# Side-chain chemistry at a nanobody interface with UPF0235 protein J4N63_11135

The site on the bacterial UPF0235 protein J4N63_11135 posed a problem of mixed chemistry. Its strands, loops and helical surface placed isoleucines among arginines, glutamates and small polar residues, so a binder had to cover nonpolar surface without leaving charged or hydrogen-bonding groups deprived of partners. The structures and binding effects described here were all predicted by computation, and none was measured.

Target sequence: MAQKTQKIRITARLQPRASRDELPGRNDEGTMRARVKAAPADGAANAALLKLLARRLGIAKSKVSLVSGARARNKIVEIEGVTEAVIRKIIRHEGRLK

Starting nanobody sequence: EVQLLESGGGEVQPGGSLRLSCAASGFTSGGYALSWYRQAPGKQREWVSVIFSDGDAQYAESVKGRFTISRDNAKNTLYLQMSSLRAEDTAVYYCVRSPFFFILNVDGGGAYWGQGTLVTVKP

Backbone model:
Amino acid sequence: MAQKTQKIRITARLQPRASRDELPGRNDEGTMRARVKAAPADGAANAALLKLLARRLGIAKSKVSLVSGARARNKIVEIEGVTEAVIRKIIRHEGRLK
Amino acid sequence: EVQLLESGGGEVQPGGSLRLSCAASGFTSGGYALSWYRQAPGKQREWVSVIFSDGDAQYAESVKGRFTISRDNAKNTLYLQMSSLRAEDTAVYYCVRSPFFFILNVDGGGAYWGQGTLVTVKP
């Protein structure tokens, strides 16, 4: 048992109907922006967000869930099975900051 | 220096109401998502509510319909209106500015926490 599993919550701002699925990085206030091709209807954009995060973090989709914001662009997402340090590396690498 | 100062805590009977305030200084609070967290004795900190910079307000399931988060940008102040209070709402309530990460037991850099204000719901 080399690593301790914990639940981490992050905030994201989701833009549906984008040209591609991507995590461009944090805005100046530090909120992670997320863009997905999926339409906002019937939870498709939410599902695409969770899938994108799971893929980028290399974890199962079941380890990423929506806590709040189902009908809003601002989301709270819960992530299991990765450390804060891993999340910071992956999101920071995709951001505007060097 | 960024500072957050909570007030408005106190003792209340079950079913009662309180309004918490959080005075922000050292930054323009309207440009940030601001949150309330709480911590009951012997328990981990728990997210309660957030209001995003665009005014979007969101709540933990345990408080939906009973608590209302709001802000007054002219006064640089965050509020939490609590009603229908229950014994399980007893906790120290914290005002938090967390721009990206918040975790259940440890927050990364960039988060600012107030000192907390105690809310006690009497049996």

In each round, a script edited the baseline, meaning the best design up to that point, and the variant was compared with it. Residues were numbered sequentially along each chain, without an antibody numbering scheme.

## CDR3, CDR2 and the target strands

Round 1 introduced I103F in CDR3, and predicted affinity was higher. The isoleucine had only grazed target I8, R9 and E84, whereas the phenylalanine lay against target strand residues R9 and I76. Binder framework residue W47 also gained contact with target S68. The larger, still nonpolar side chain probably covered surface that isoleucine could not reach. I103F was carried forward.

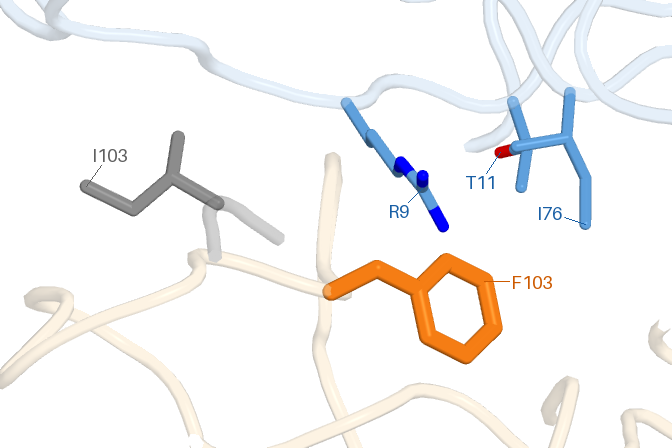
I103F near target R9, T11 and I76, with the old binder laid onto the new pose, the old side chain gray, the new one orange and target residues blue. Only one of the repeated predictions is pictured each time, with dashes for its possible hydrogen bonds; the discussion ignores those that don't recur across predictions.

In round 2, the CDR2 edits V50T/D54E/Y59H ranked far lower and were discarded. Binder E54 kept the aspartate's salt bridge to target R13 and hydrogen bond to target N74, but brought its charge close to target E29. Positions 50 and 59 still only brushed target I76 and S68, respectively. Repulsion involving the longer acid was a plausible cause, although the edits were not separated.

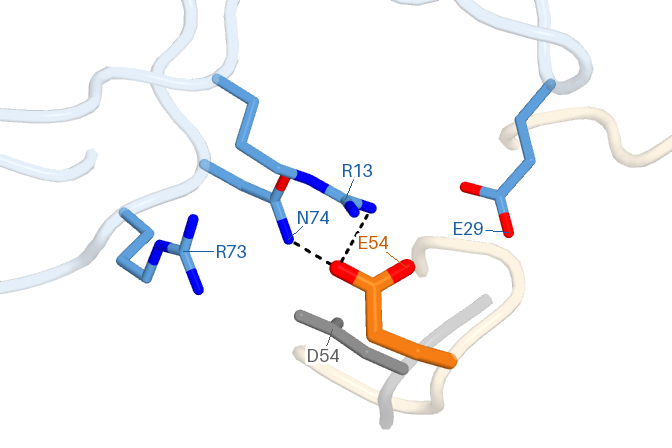
D54E beside target R13, E29, R73 and N74.

Round 3 tested F101P in CDR3, which was predicted to weaken binding. The phenylalanine had spanned target strand residues I8 and I10 and helix residues E84 and R88, while proline rested on target loop residue G30. Binder F102 gained a backbone hydrogen bond with target T11 and contact with target R26, and binder F103 reached target I10. These gains apparently failed to replace the ring's packing, and F101 stayed.

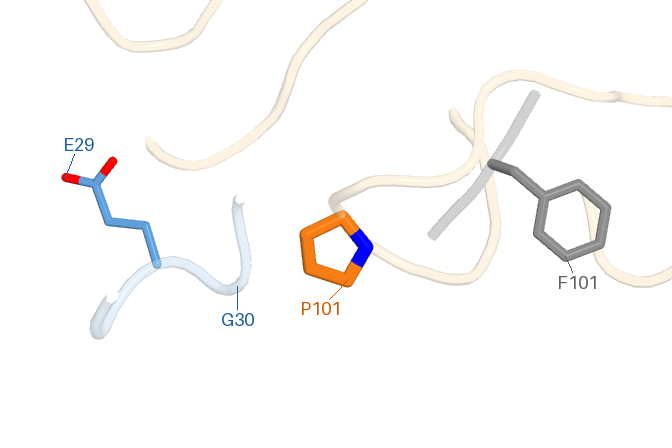
F101P near target E29 and G30, with the old binder laid onto the new pose.

With L104R/N105D/G109Y in round 4, predicted binding was essentially unchanged. In this pose, CDR3 position 104 had no persistent partner with either side chain, position 105 lost a faint contact with target K7, and position 109 remained at the fringe of target R88. Packing against that arginine passed from binder F101 to F100. The edited residues seemed too peripheral to matter here, and the baseline was retained.

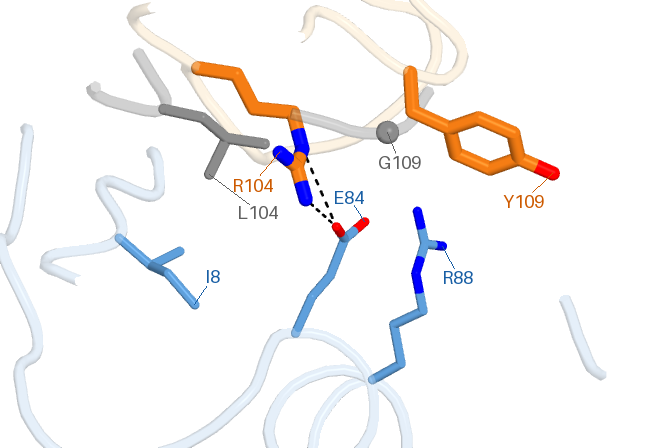
L104R and G109Y with target I8, E84 and R88.

Round 5 combined D54E/F101P/G109P, and predicted affinity was much lower. In the baseline, binder D54 bonded to target R13 and N74, F101 bridged the target's strand and helix, and G109 skimmed target R88. The variant could not be placed reliably, so its contacts offered no explanation, although D54E and F101P had each appeared in an earlier loss. None of the edits was kept.

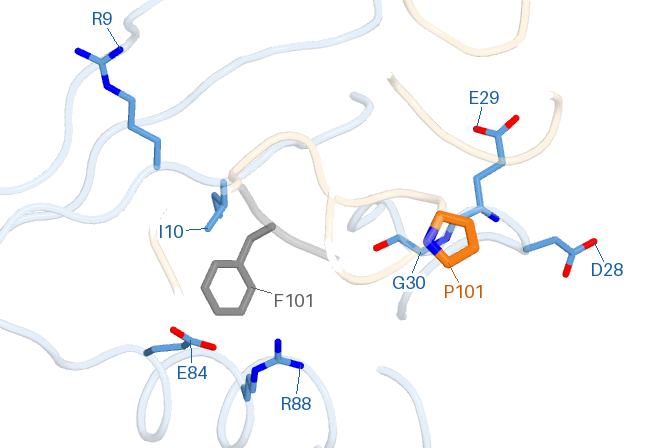
F101P with the variant laid onto the earlier design's pose, among target residues including I10, G30, E84 and R88.

In round 6, S53A/F103Y/N105D reduced predicted binding and was set aside. Alanine removed the CDR2 hydroxyl that had hydrogen-bonded to target E29. Binder Y103 lay against target I8 instead of R9 and I76, and position 105 again lost its light contact with target K7. Either the missing hydrogen bond or the more polar, relocated ring could have been responsible.

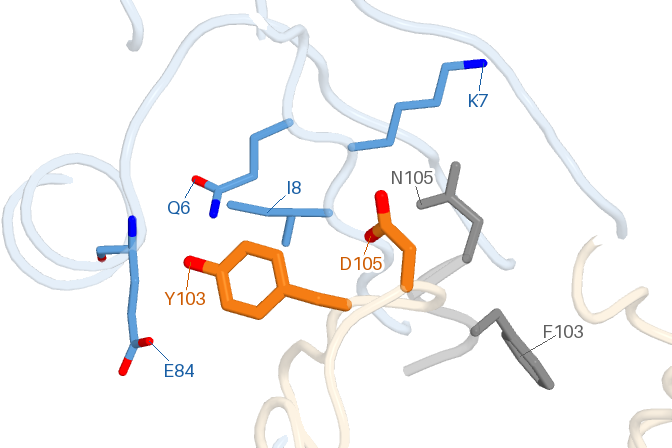
F103Y and N105D near target Q6, K7, I8 and E84, with the old binder laid onto the new pose.

Round 7 made an edit in each CDR, A33L/D56E/F102L, and the variant ranked higher. Binder L33 just reached target T11, where alanine had made no lasting contact, and E56 preserved the hydrogen bond to target N74. Position 102 exchanged a backbone hydrogen bond with target R9 for packing against target E84, while binder F103 gained target I10. CDR3 may have settled more snugly, but no single edit could be credited. All three entered the baseline.

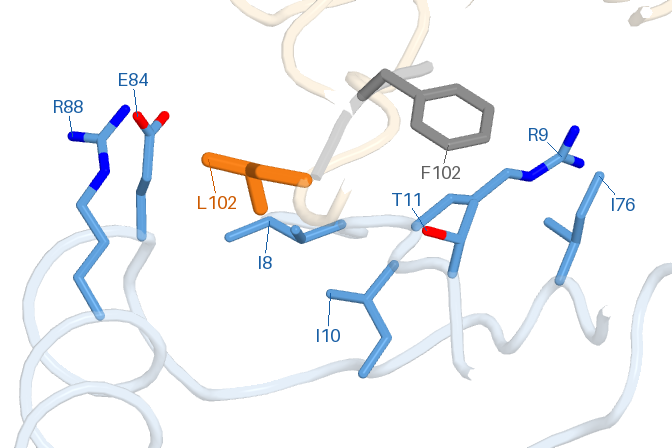
F102L among target residues including R9, I10, T11 and E84.

## The surfaces around target N74 and R88

F52Q/E56Y/N105Q, in round 8, was predicted to weaken binding greatly. In CDR2, F52 had covered target T11, N74 and I76, and E56 had hydrogen-bonded to target N74, while N105 in CDR3 had only brushed target K7 and I8. No dependable arrangement emerged for the variant. Loss of the ring at position 52 was one possible cause, and the baseline stood.

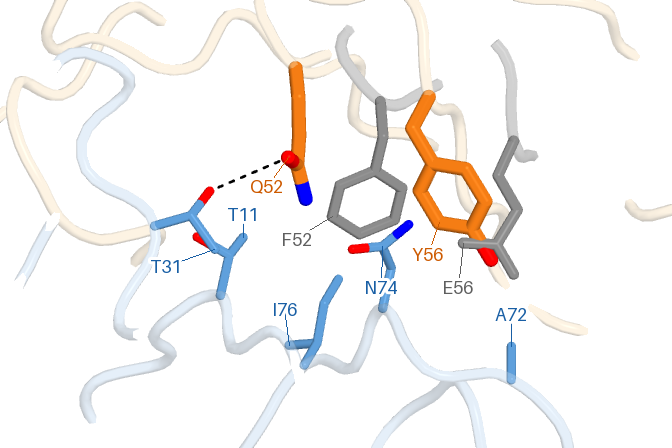
F52Q and E56Y with target T11, T31, A72, N74 and I76.

Round 9 tried Q58L/F101P/V106P, which left predicted affinity about level. In CDR2, Q58 had hydrogen-bonded to target S68 and the backbone of G69 and N74, whereas leucine lay across target S68, G69, K75 and I76. Binder E56 gained contact with target A72 and hydrogen bonds to the target backbone at R73 and N74. Position 101 moved from target R26, R88 and I91 to E29 and G30, and position 106 remained without a partner. A gain from leucine might have offset a cost from P101, but this was not isolated. The edits were not adopted.

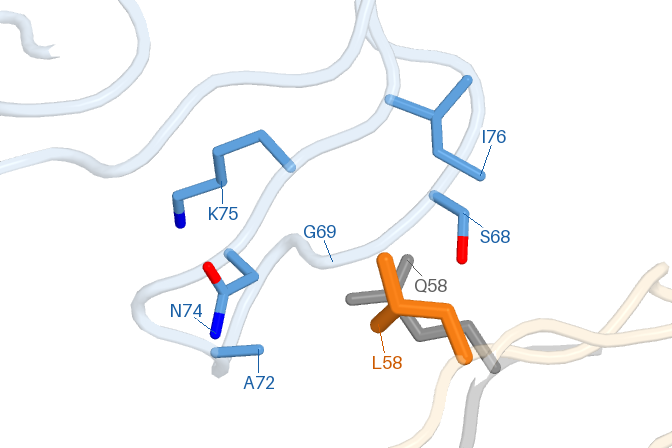
Q58L beside target S68, G69, A72, N74, K75 and I76.

In round 10, F100D in CDR3 ranked about the same as the baseline. The phenylalanine had rested on target T31 and made a backbone hydrogen bond to target T11. Aspartate instead formed salt bridges with target R26 and R88, and binder F101 took over the bond to target T11. The charge pairs may have only repaid the lost packing and the cost of stripping water from the ions. The baseline did not change.

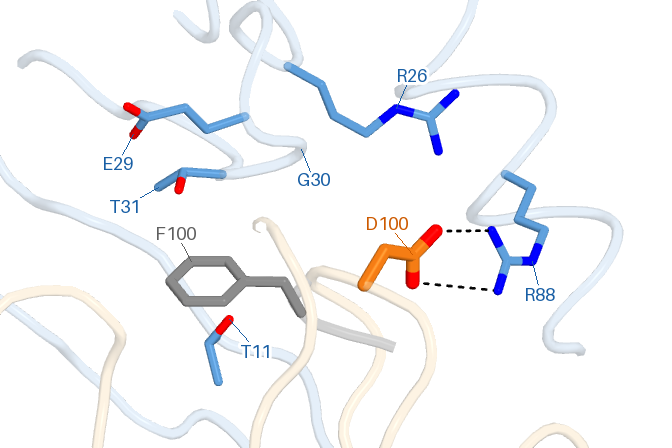
F100D among target residues including T11, R26, T31 and R88.

Round 11 tested F52E alone, and predicted binding was sharply reduced. The ring that had covered target T11, N74 and I76 gave way to a flexible acid, and the model no longer settled on a trustworthy complex. This uncharged patch of the target strands probably suited a flat, nonpolar group and offered little to compensate a buried carboxylate. Binder F52 was retained.

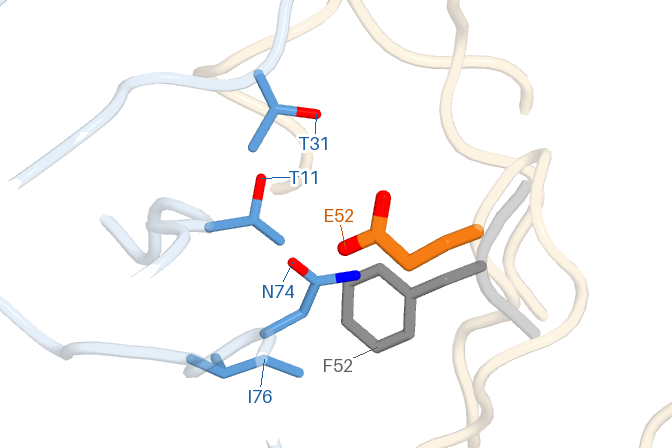
F52E with target T11, T31, N74 and I76.

Round 12 combined L34M/Q58L/F100D, and predicted binding was improved. Binder L58 again traded glutamine's hydrogen bonds for packing across target S68, G69, K75 and I76, while E56 gained contacts with target A72 and R73. Binder D100 left target T11 and T31 for a salt bridge with target R88. Position 34 in CDR1 had no consistent target contact before or after. Because F100D alone had been neutral, the leucine, now without the prolines of round 9, was a plausible contributor, though an indirect effect of M34 or a joint effect remained possible. All three edits were carried forward.

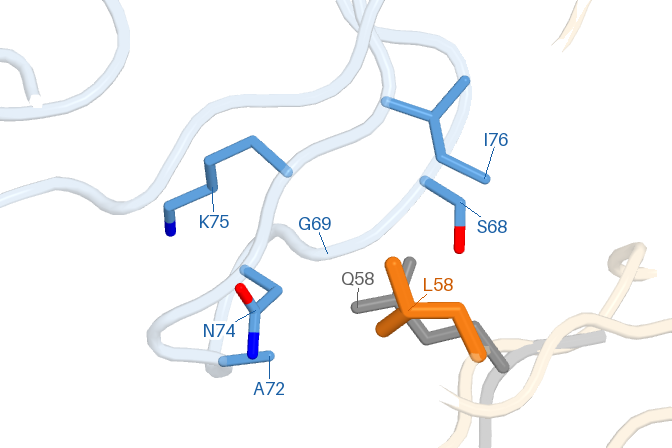
Q58L with target S68, G69, A72, N74, K75 and I76.

## The target S68 patch and the strand beside CDR3

In round 13, L58N/F101P/G108S gave lower predicted affinity and was dropped. Binder N58 still met target S68 and I76 and hydrogen-bonded to the target N74 backbone, but lost target G69 and K75. In this baseline F101 already lay on target E29 and G30, as did the proline, and S108 added only a glancing contact with target E84. Narrower packing at position 58 may have outweighed gains elsewhere, including a salt bridge from binder E56 to target R73.

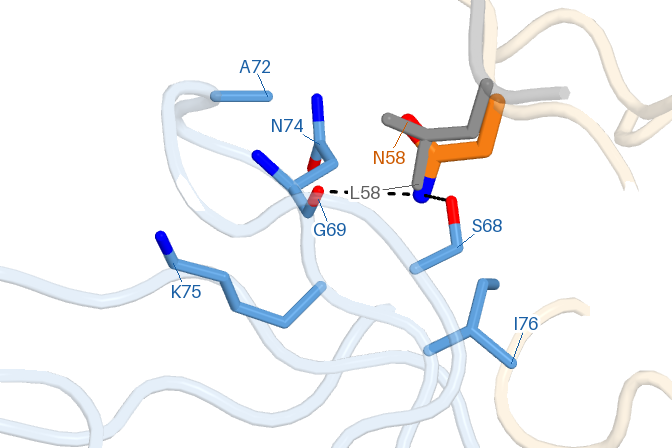
L58N beside target S68, G69, A72, N74, K75 and I76.

The CDR2 edits of round 14, F52Y/L58V/Y59D, ranked far lower. Binder Y52 still covered target T11 and N74, and D59 kept the backbone hydrogen bond to target S68. The shorter V58 met target S68, N74 and I76 but not G69 or K75, and binder D54 lost its hydrogen bond to target N74. The added hydroxyl at position 52 may have disturbed its neighbors, but these modest changes did not fully explain so large a loss. The baseline was kept.

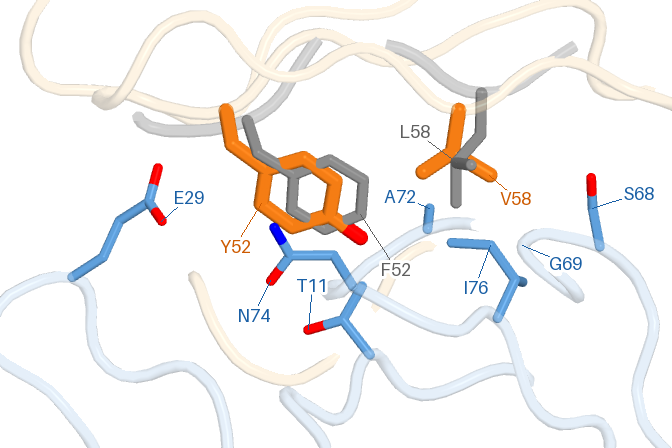
L58V and F52Y among target residues including T11, S68, G69, N74 and I76.

Round 15 introduced L58N/F101P/N105L, which reduced predicted binding. Binder N58 behaved as in round 13, and P101 kept target G30 but lost E29. Binder N105, which by now lay against target I8 and hydrogen-bonded to the target backbone at K7 and R9, became a leucine that scarcely reached target R9. A leucine side chain cannot make those bonds, although the edits shared with round 13 might have sufficed for the loss. Nothing was carried forward.

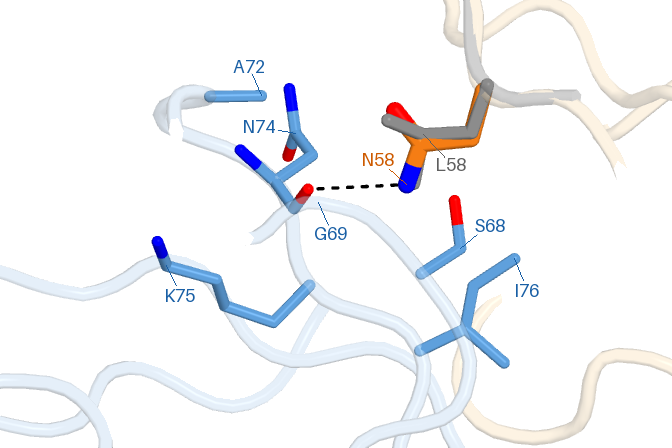
L58N with target S68, G69, A72, N74, K75 and I76.

With F52L/F103I/L104R in round 16, predicted affinity was much lower. In the baseline, binder F52 covered target T11 and N74, and F103 sat between target I8 and I10 and the helix residues E84, I87 and R88. Binder L104 paired its backbone with target R9 and lay against both that residue and target I76. The variant's placement was too uncertain to assign contacts. Removing both rings was probably costly, and R104, tolerated in round 4 when the position had no partner, may now have been repelled by target R9. The edits were rejected.

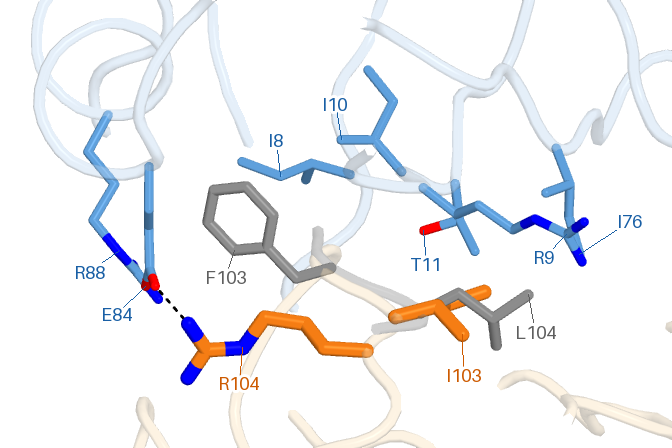
F103I and L104R among target residues including I8, R9, I10, I76, E84 and R88.

## The interface as a whole

The best design was that of round 12. It carried A33L/L34M/D56E/Q58L/F100D/F102L/I103F, ranked far higher than the starting nanobody and had a confidently predicted interface.

Final nanobody sequence: EVQLLESGGGEVQPGGSLRLSCAASGFTSGGYLMSWYRQAPGKQREWVSVIFSDGEALYAESVKGRFTISRDNAKNTLYLQMSSLRAEDTAVYYCVRSPDFLFLNVDGGGAYWGQGTLVTVKP

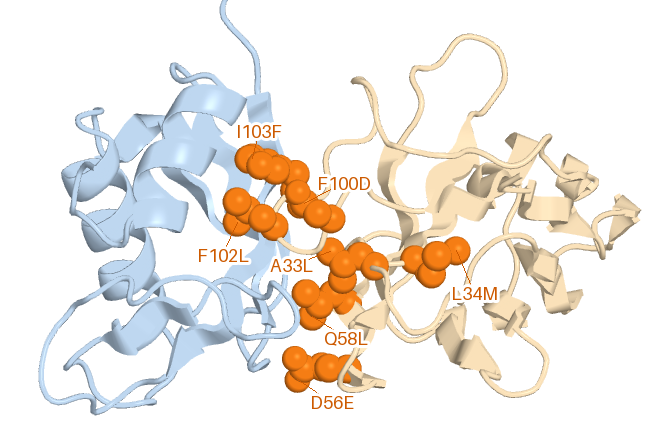
The whole final complex, with the target pale blue, the binder pale orange and side chains that differ from the start as orange spheres.

In CDR2, the predictions favored nonpolar packing bordered by polar contacts. Phenylalanine at binder position 52, over target T11 and N74, had strong support: every variant that replaced it ranked far lower, although only F52E was tested alone. The favored arrangement also placed binder L58 and framework W47 over target S68 and I76. Around them, a serine at 53 bonded to target E29, a short acid at 54 paired with target R13 and R73, and a glutamate at 56 reached target A72 to N74. The preferences at 53, 54, 56 and 58 rested on combined edits, and W47 was never varied.

In CDR3, the predictions favored phenylalanine at 103, the only edit shown to help on its own, which finally lay between the target's strand and helix. Flanking leucines at 102 and 104 added nonpolar packing and paired their backbones with target T11 and R9, while asparagine at 105 bonded to the target backbone. Position 100 accepted either phenylalanine or an aspartate facing target R88.

The predictions argued against losing the ring at 52 and against proline at 101, which ranked lower alone and never appeared in an improved variant. More tentatively, they disfavored a longer acid at 54 near target E29, asparagine or valine in place of leucine at 58, and tyrosine at 103. Because the modelled CDR3 contacts shifted between baselines, tolerance of an edit in one pose was an uncertain guide to the next.